# Mutating a minibinder against a Clp R domain

A phenylalanine near the very start of the target's chain stood out in this site, with four side chains of the starting binder gathered around it. The target was a Clp R domain-containing protein from an unclassified Mycobacterium, and the design was an 84-residue minibinder. However plausible they seem, all the structures and binding effects described here were computed, not measured.

Target sequence: MFERFTETARQSIVGSQREAKSLNQASVGAELLLVSVLDQPDPILGPILESHGINAAAVRGRIWAVCDAGGETPSGHIPFSPEVKKALELSLRESLGLGHTEIGPLHLLLGVLAEGDNAGVQTLRDLNVDVAALTRELKTRAG

Starting binder sequence: SLSEEVAKFIKEEAAKGDPEAFMENMLAFLEKKESQVSSERNKRILTSLQRGVLIFEAFKDSPENPVTLDELVDFMLKLAKKLQ

Predicted structure:
Amino acid sequence: MFERFTETARQSIVGSQREAKSLNQASVGAELLLVSVLDQPDPILGPILESHGINAAAVRGRIWAVCDAGGETPSGHIPFSPEVKKALELSLRESLGLGHTEIGPLHLLLGVLAEGDNAGVQTLRDLNVDVAALTRELKTRAG
Amino acid sequence: SLSEEVAKFIKEEAAKGDPEAFMENMLAFLEKKESQVSSERNKRILTSLQRGVLIFEAFKDSPENPVTLDELVDFMLKLAKKLQ
């Protein structure tokens, strides 16, 4: 299990935790996992994101603009939201379904999109991203 | 050594048998150790240990793909041996 996650996927997971802490969030939301994934360099994902008009800075700006900064600074570990736990489970399922042995940033994004009912997907919709078209292209290019 | 110190902490926390306490105490310990070391190699290993704990958090209650505390501890002890 642990070895399946690539270095950049692991950086996305840790980055989402660190950003939730800096925003004083009570849990790590799917929107923070999403933006951490978008920060990662990836030769397959990068061109696809660009062609769909997805910019990590714009997504982060939207998240921070609507984020209600928590009143209390968390002193310890910030738990993953149920949506992120499901997204990570679905990321594993997407990798296995494609016959892949690793979970990379592309699989993490597919997991967030497949979970579907989360603030990450809503952020993409608010930025006029065609989520269904993005999902189809990601699977076509991965497979 | 750093390797022995980290391995000892892993074993002591695991012996308590409380997965929630293990995650909280382990992440706090590893975060502090990462901030104290200058070696890029040791920093990567400490970060990889933290990532293992976060993966355990994500999957410990998974109905389809559960990960046990024993599996996490085994992974972490193997990785901690690489610290210098």

That phenylalanine, Phe2, belonged to a nonpolar target surface that included Phe5, Ile13, Val14, Phe80 and Leu88. The binder laid its third helix across this surface, flanked by its second and fourth helices and a loop. Each mutant was made from, and compared with, the best design so far, called the reference.

## Serine in place of Glu34

The predicted verdict on serine in place of Glu34 was neutral. On the binder's second helix, the glutamate had formed a salt bridge with target Arg18, whereas serine found no lasting partner. The bridge was perhaps worth little, as is common when water competes for both charges. The starting design remained the reference.

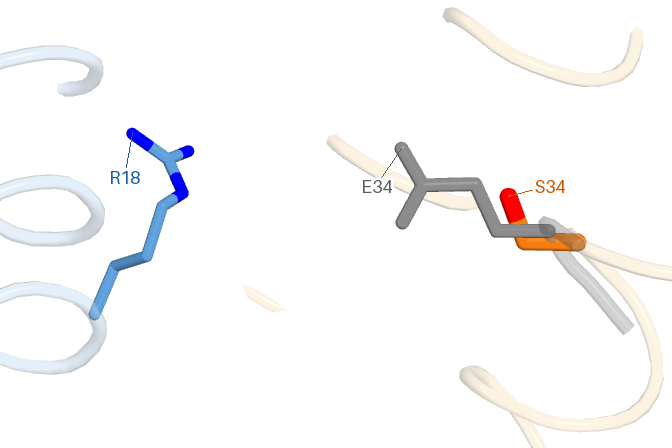
Serine (orange) in place of binder Glu34 (gray), with target Arg18 in blue. Each close-up shows one of several predicted models, with close polar atoms joined by dashes; a bond that most other predictions lack is treated as absent in the text.

## Valine in place of Glu57

Consider valine in place of Glu57, which greatly worsened predicted binding and was discarded. From the third helix, the glutamate had rested against target His77, Pro79 and Phe80, hydrogen bonding to the histidine and to the backbone of Phe80. The mutant could not be placed reliably on the target. A valine side chain can make neither bond, which suggested that the glutamate anchored the binder to this target loop.

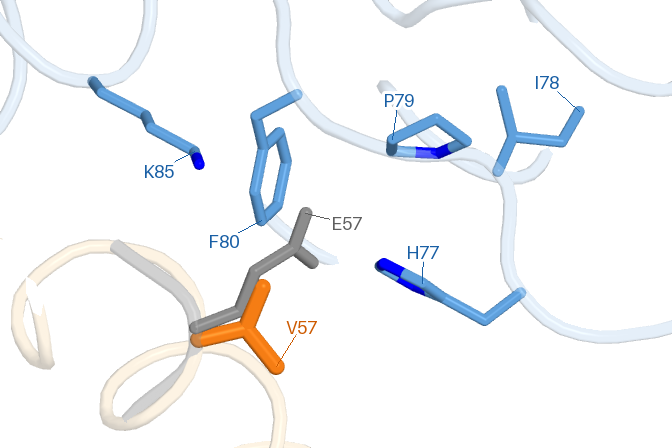
Valine in place of binder Glu57, with target His77, Ile78, Pro79, Phe80 and Lys85.

## Tyrosine in place of Asn65

Tyrosine in place of Asn65 seemed to help modelled binding. In the loop after the third helix, the asparagine had hydrogen bonded to target Glu89 and touched both it and Leu92. Tyrosine gave up the bond but lay along target Glu89, Leu92, Arg93 and Leu96, so the larger side chain probably helped by covering more surface. This mutant became the reference.

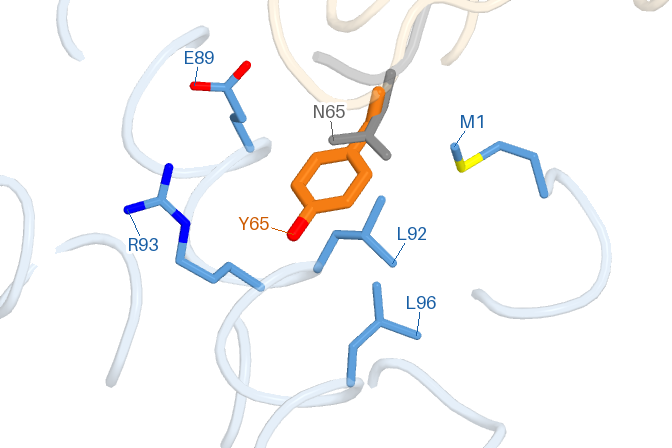
Tyrosine in place of binder Asn65, with target Met1, Glu89, Leu92, Arg93 and Leu96.

## Valine in place of Leu72

Swapped into the reference, valine in place of Leu72 did not appreciably alter predicted binding. Both side chains reached target Phe2 from the fourth helix, so a smaller nonpolar residue apparently sufficed. The mutation was not kept.

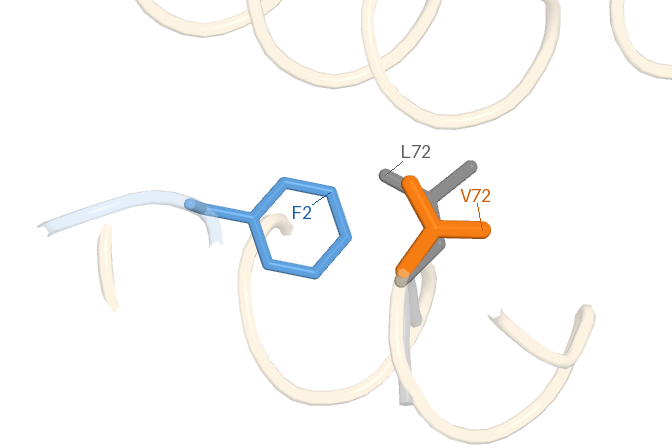
Valine in place of binder Leu72, with target Phe2.

## Glycine in place of Arg51 and tryptophan in place of Phe75

With glycine in place of Arg51 and tryptophan in place of Phe75, the binder's predicted hold tightened greatly. On the third helix, the arginine had bridged to target Glu7 and leaned on Arg10 and Val14, two residues that glycine only grazed. On the fourth helix, tryptophan kept the phenylalanine's contacts with target Phe2 and Glu3 and added Arg10.

Elsewhere, binder Arg44 took over the salt bridge to target Glu7, and binder Glu34 paired with target Arg18, while binder Tyr65 drew away from target Glu89 and Arg93. Removing a positive charge beside target Arg10 may have eased repulsion, and the broad indole ring may have suited that arginine. Neither mutation was tried alone, so the credit belonged to the pair. Both entered the new reference.

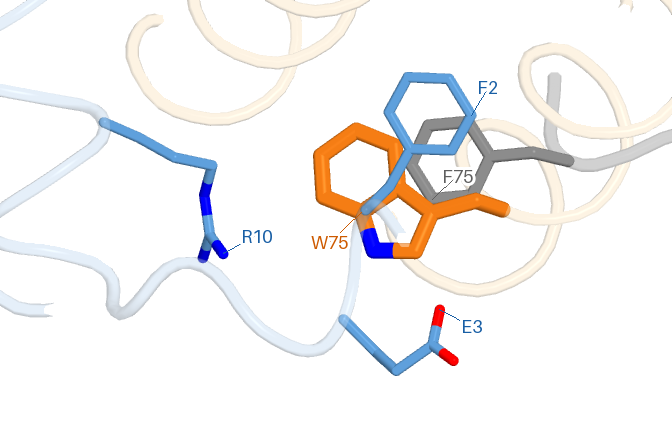
Tryptophan in place of binder Phe75, with target Phe2, Glu3 and Arg10.

## Leucine in place of Phe56 and arginine in place of Glu71

After receiving leucine in place of Phe56 and arginine in place of Glu71, the binder was expected to bind much as before. The third-helix phenylalanine had pressed against target Phe2, which leucine scarcely reached. Position 71, on the fourth helix, only brushed the same ring with either charge. Both positions appeared secondary, and neither mutation was retained.

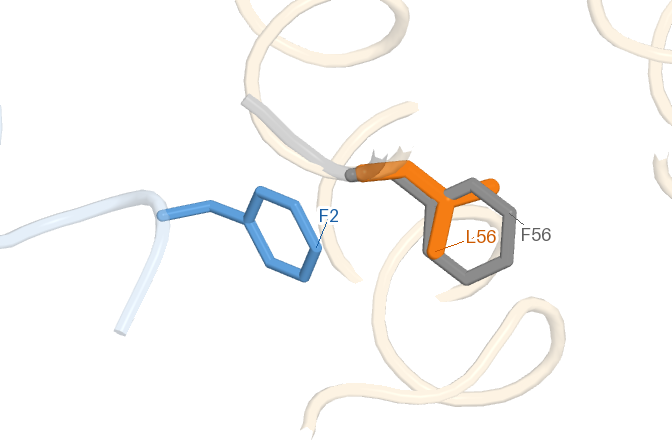
Leucine in place of binder Phe56, with target Phe2.

## Alanine in place of Val67

For alanine in place of Val67, the computed verdict was no real change. This loop residue still touched target Met1 and Phe2 after shrinking, so its extra bulk seemed dispensable. Binder Glu57 picked up target Pro79 and binder Tyr65 picked up target Arg93, without evident benefit. The reference kept its valine.

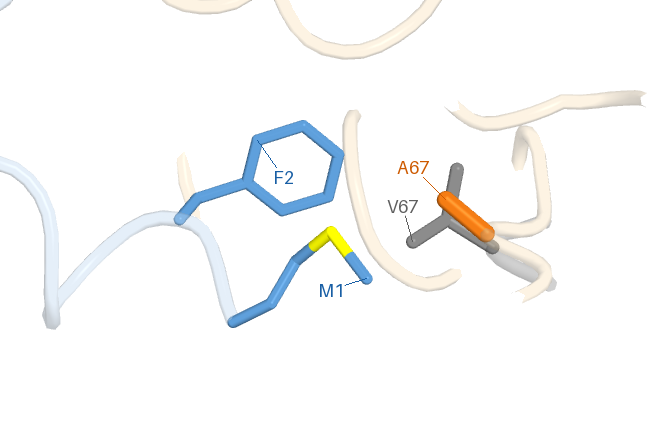
Alanine in place of binder Val67, with target Met1 and Phe2.

## Isoleucine in place of Thr47 and arginine in place of Tyr65

Take isoleucine in place of Thr47 with arginine in place of Tyr65, which together left predicted binding about level. On the third helix, isoleucine met target Gln11 and Val14 as threonine had. The arginine kept target Leu92 and traded Leu96 for Met1, its long carbon chain perhaps standing in for the ring. Hydrogen bonds also appeared from binder Glu24 to the backbone of target His77, and from binder Gln50 to target Arg18. The pair was not carried forward.

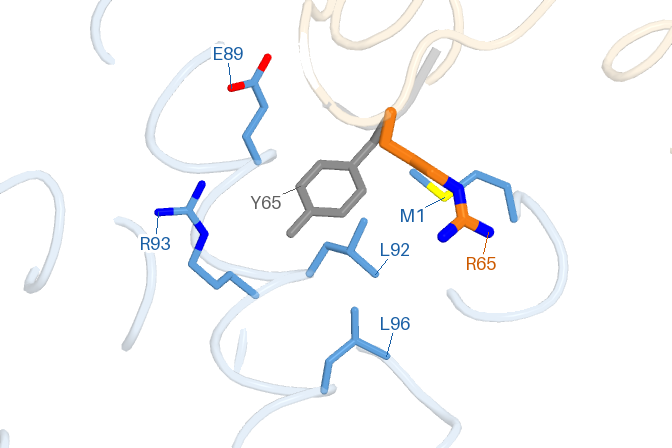
Arginine in place of binder Tyr65, with target Met1, Glu89, Leu92, Arg93 and Leu96.

## Lysine in place of Ser48 and phenylalanine in place of Ile55

Lysine in place of Ser48 and phenylalanine in place of Ile55 seemed to hurt modelled binding severely. Both sat on the third helix. Serine had hydrogen bonded to target Arg10, which the like-charged lysine hardly touched. Isoleucine had nestled among target Phe2, Phe5, Arg10 and Ile13, whereas phenylalanine exchanged the last two for Met1 and Arg4.

The binder's second helix also lost its salt bridges to target Arg18 and Lys21. An oversized ring may have shifted the binder, although the lysine could also have been responsible. Both mutations were dropped.

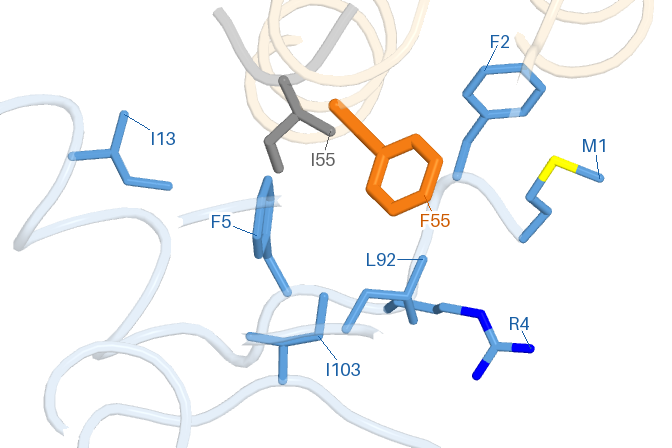
Phenylalanine in place of binder Ile55, with target residues including Met1, Phe2, Arg4, Phe5 and Ile13.

## Arginine in place of Ile55

Introduced into the reference, arginine in place of Ile55 sharply impaired predicted binding and was rejected. It still lay against target Phe2, Phe5 and Ile13, but brought a positive charge close to Arg10. Binder Ser48 lost its hydrogen bond to that target arginine, and binder Thr47 parted from target Gln11. Burying a charge among nonpolar groups, next to a like charge, was the probable cost.

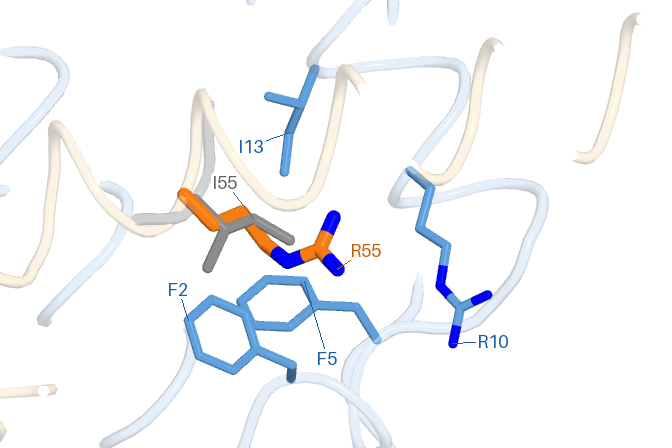
Arginine in place of binder Ile55, with target Phe2, Phe5, Arg10 and Ile13.

## Asparagine in place of Ser62

With asparagine in place of Ser62, the binder's computed grip held steady. Either small polar residue could hydrogen bond from the loop to target Glu89, which likely explained the tolerance. Binder Tyr65 also regained target Glu89 and Arg93, but the reference stayed as it was.

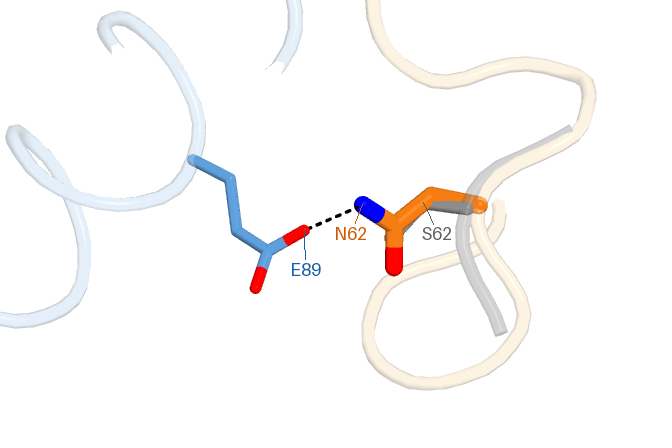
Asparagine in place of binder Ser62, with target Glu89.

## Tryptophan in place of Glu34 and asparagine in place of Phe59

After taking tryptophan in place of Glu34 and asparagine in place of Phe59, the binder was predicted to bind more loosely. Tryptophan lay against target Arg18 without a salt bridge, and binder Glu31 switched to that arginine from target Lys21. Late in the third helix, the phenylalanine had spanned target Met1, Phe5, Leu88, Glu89 and Leu92, of which asparagine reached only Met1.

Since position 34 had earlier tolerated serine, the lost phenylalanine packing was the likelier cause, though this mutant could not separate the two. Neither mutation was kept.

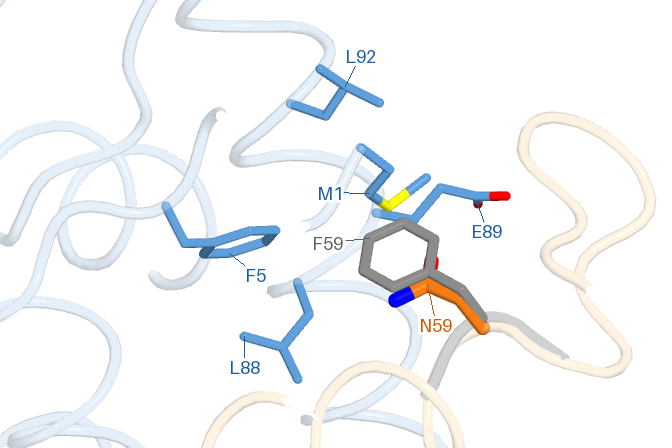
Asparagine in place of binder Phe59, with target Met1, Phe5, Leu88, Glu89 and Leu92.

## Tyrosine in place of Ser48 and tryptophan in place of Ala58

For tyrosine in place of Ser48 with tryptophan in place of Ala58, the predicted verdict was a large loss. Tyrosine stayed against target Arg10 but hydrogen bonded to Glu7 instead. Farther along the third helix, tryptophan added target Ile13 to the alanine's partners, Phe80 and Leu88.

Meanwhile, binder Phe59 lost target Leu88 and binder Thr47 lost target Gln11. One or both large rings may have propped the helix away from the surface, gaining contacts at their neighbors' expense. The reference was unchanged.

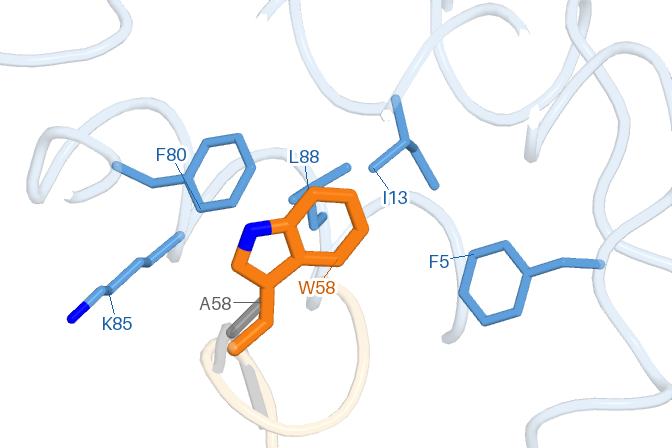
Tryptophan in place of binder Ala58, with target Phe5, Ile13, Phe80, Lys85 and Leu88.

## Isoleucine in place of Thr47

Consider isoleucine in place of Thr47 by itself, which left modelled binding essentially alone. It again touched target Gln11 and Val14, so the threonine's hydroxyl seemed unnecessary. The hydrogen bonds from binder Glu24 and Gln50 to the target's His77 backbone and Arg18 reappeared, with no clear reward. Threonine stayed.

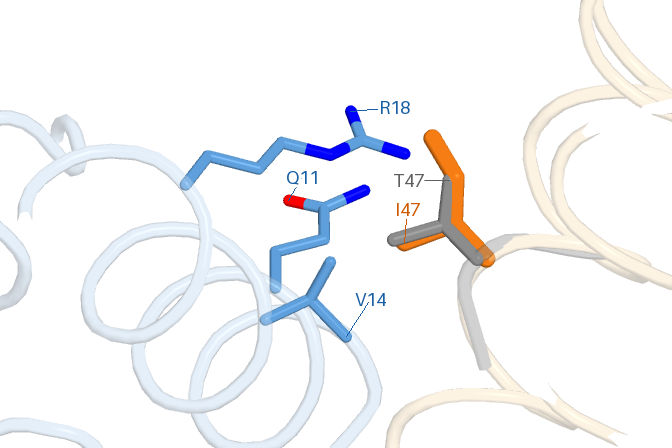
Isoleucine in place of binder Thr47, with target Gln11, Val14 and Arg18.

## Phenylalanine in place of Leu54 and arginine in place of Ile55

Phenylalanine in place of Leu54 with arginine in place of Ile55 appeared to weaken predicted binding greatly. In the third helix, leucine had fitted against target Ile13, Val14 and Phe80. Phenylalanine kept the latter two but left Ile13 for Gln17 and His77. The new arginine again approached target Arg10, and binder Arg44 lost its bridge to target Glu7.

Arginine at position 55 had caused a large predicted loss alone, so little could be concluded about the phenylalanine. The pair was set aside.

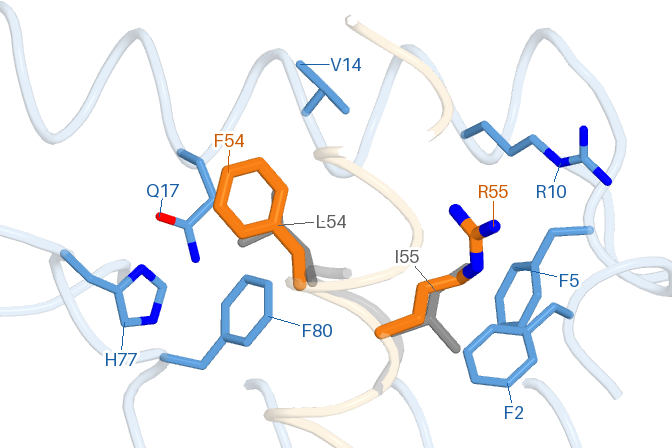
Phenylalanine and arginine in place of binder Leu54 and Ile55, with target Phe2, Phe5, Arg10, Val14, Gln17, His77 and Phe80.

## Phenylalanine in place of Tyr65

Put into the reference, phenylalanine in place of Tyr65 made little difference to computed binding. Both rings reached from the loop to target Leu92 and Leu96, suggesting that packing mattered here and the hydroxyl added little. Tyrosine was retained.

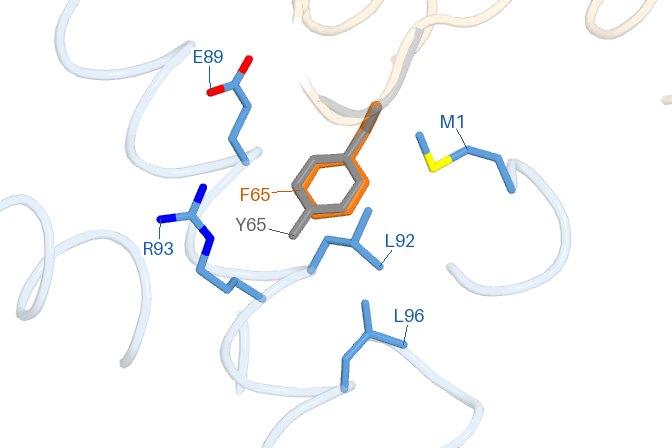
Phenylalanine in place of binder Tyr65, with target Met1, Glu89, Leu92, Arg93 and Leu96.

## Alanine in place of Glu24

With alanine in place of Glu24, the expected hold on the target stayed about the same. The second-helix glutamate had only skimmed target Gly76 and His77, and alanine made no persistent contact. There was apparently little to lose, and the mutation was not adopted.

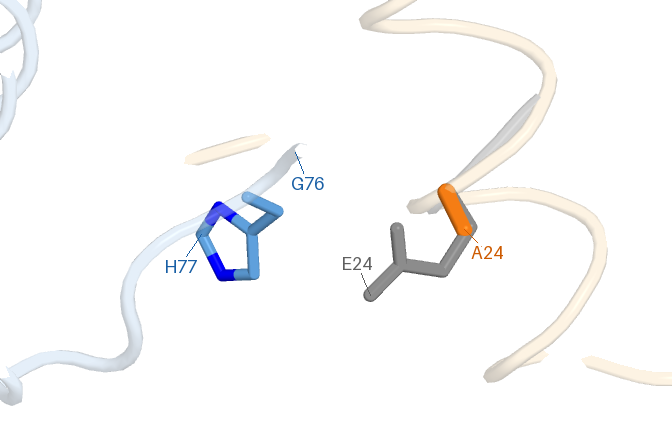
Alanine in place of binder Glu24, with target Gly76 and His77.

## The final design and what the target favored

The best design carried glycine in place of Arg51, tyrosine in place of Asn65 and tryptophan in place of Phe75. It was predicted to bind far better than the starting design, with a confidently modelled interface.

Final binder sequence: SLSEEVAKFIKEEAAKGDPEAFMENMLAFLEKKESQVSSERNKRILTSLQGGVLIFEAFKDSPEYPVTLDELVDWMLKLAKKLQ

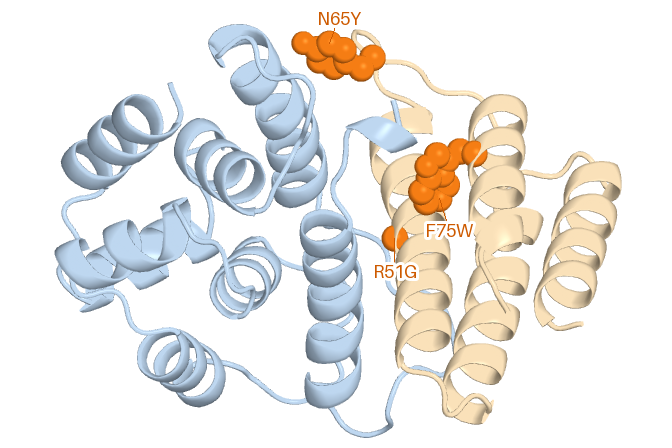
The whole final complex, with the target pale blue, the binder pale orange and the side chains that differ from the start as orange spheres.

The predictions favored a closely fitting third helix. The clearest evidence concerned binder Glu57, which hydrogen bonded to the target loop at His77 and Phe80, and nonpolar Ile55, which sat among target Phe2, Phe5 and Ile13. Paired mutations pointed less firmly to a large hydrophobic residue at binder position 59 and small ones at 48 and 58. Binder Leu54 shared this core, but its needs were not isolated.

Around the core, the predictions favored a large side chain at binder position 65, near target Leu92, and the combination of glycine at 51 with tryptophan at 75, near target Arg10. Binder positions 24, 47, 56, 62, 67, 71 and 72 tolerated the mutations tried without improving, as did 34 with serine. The changes to avoid, by these predictions, were a positive charge at 55, loss of the hydrogen bonding at 57 and, more tentatively, a small polar residue at 59 or extra bulk at 48, 55 and 58.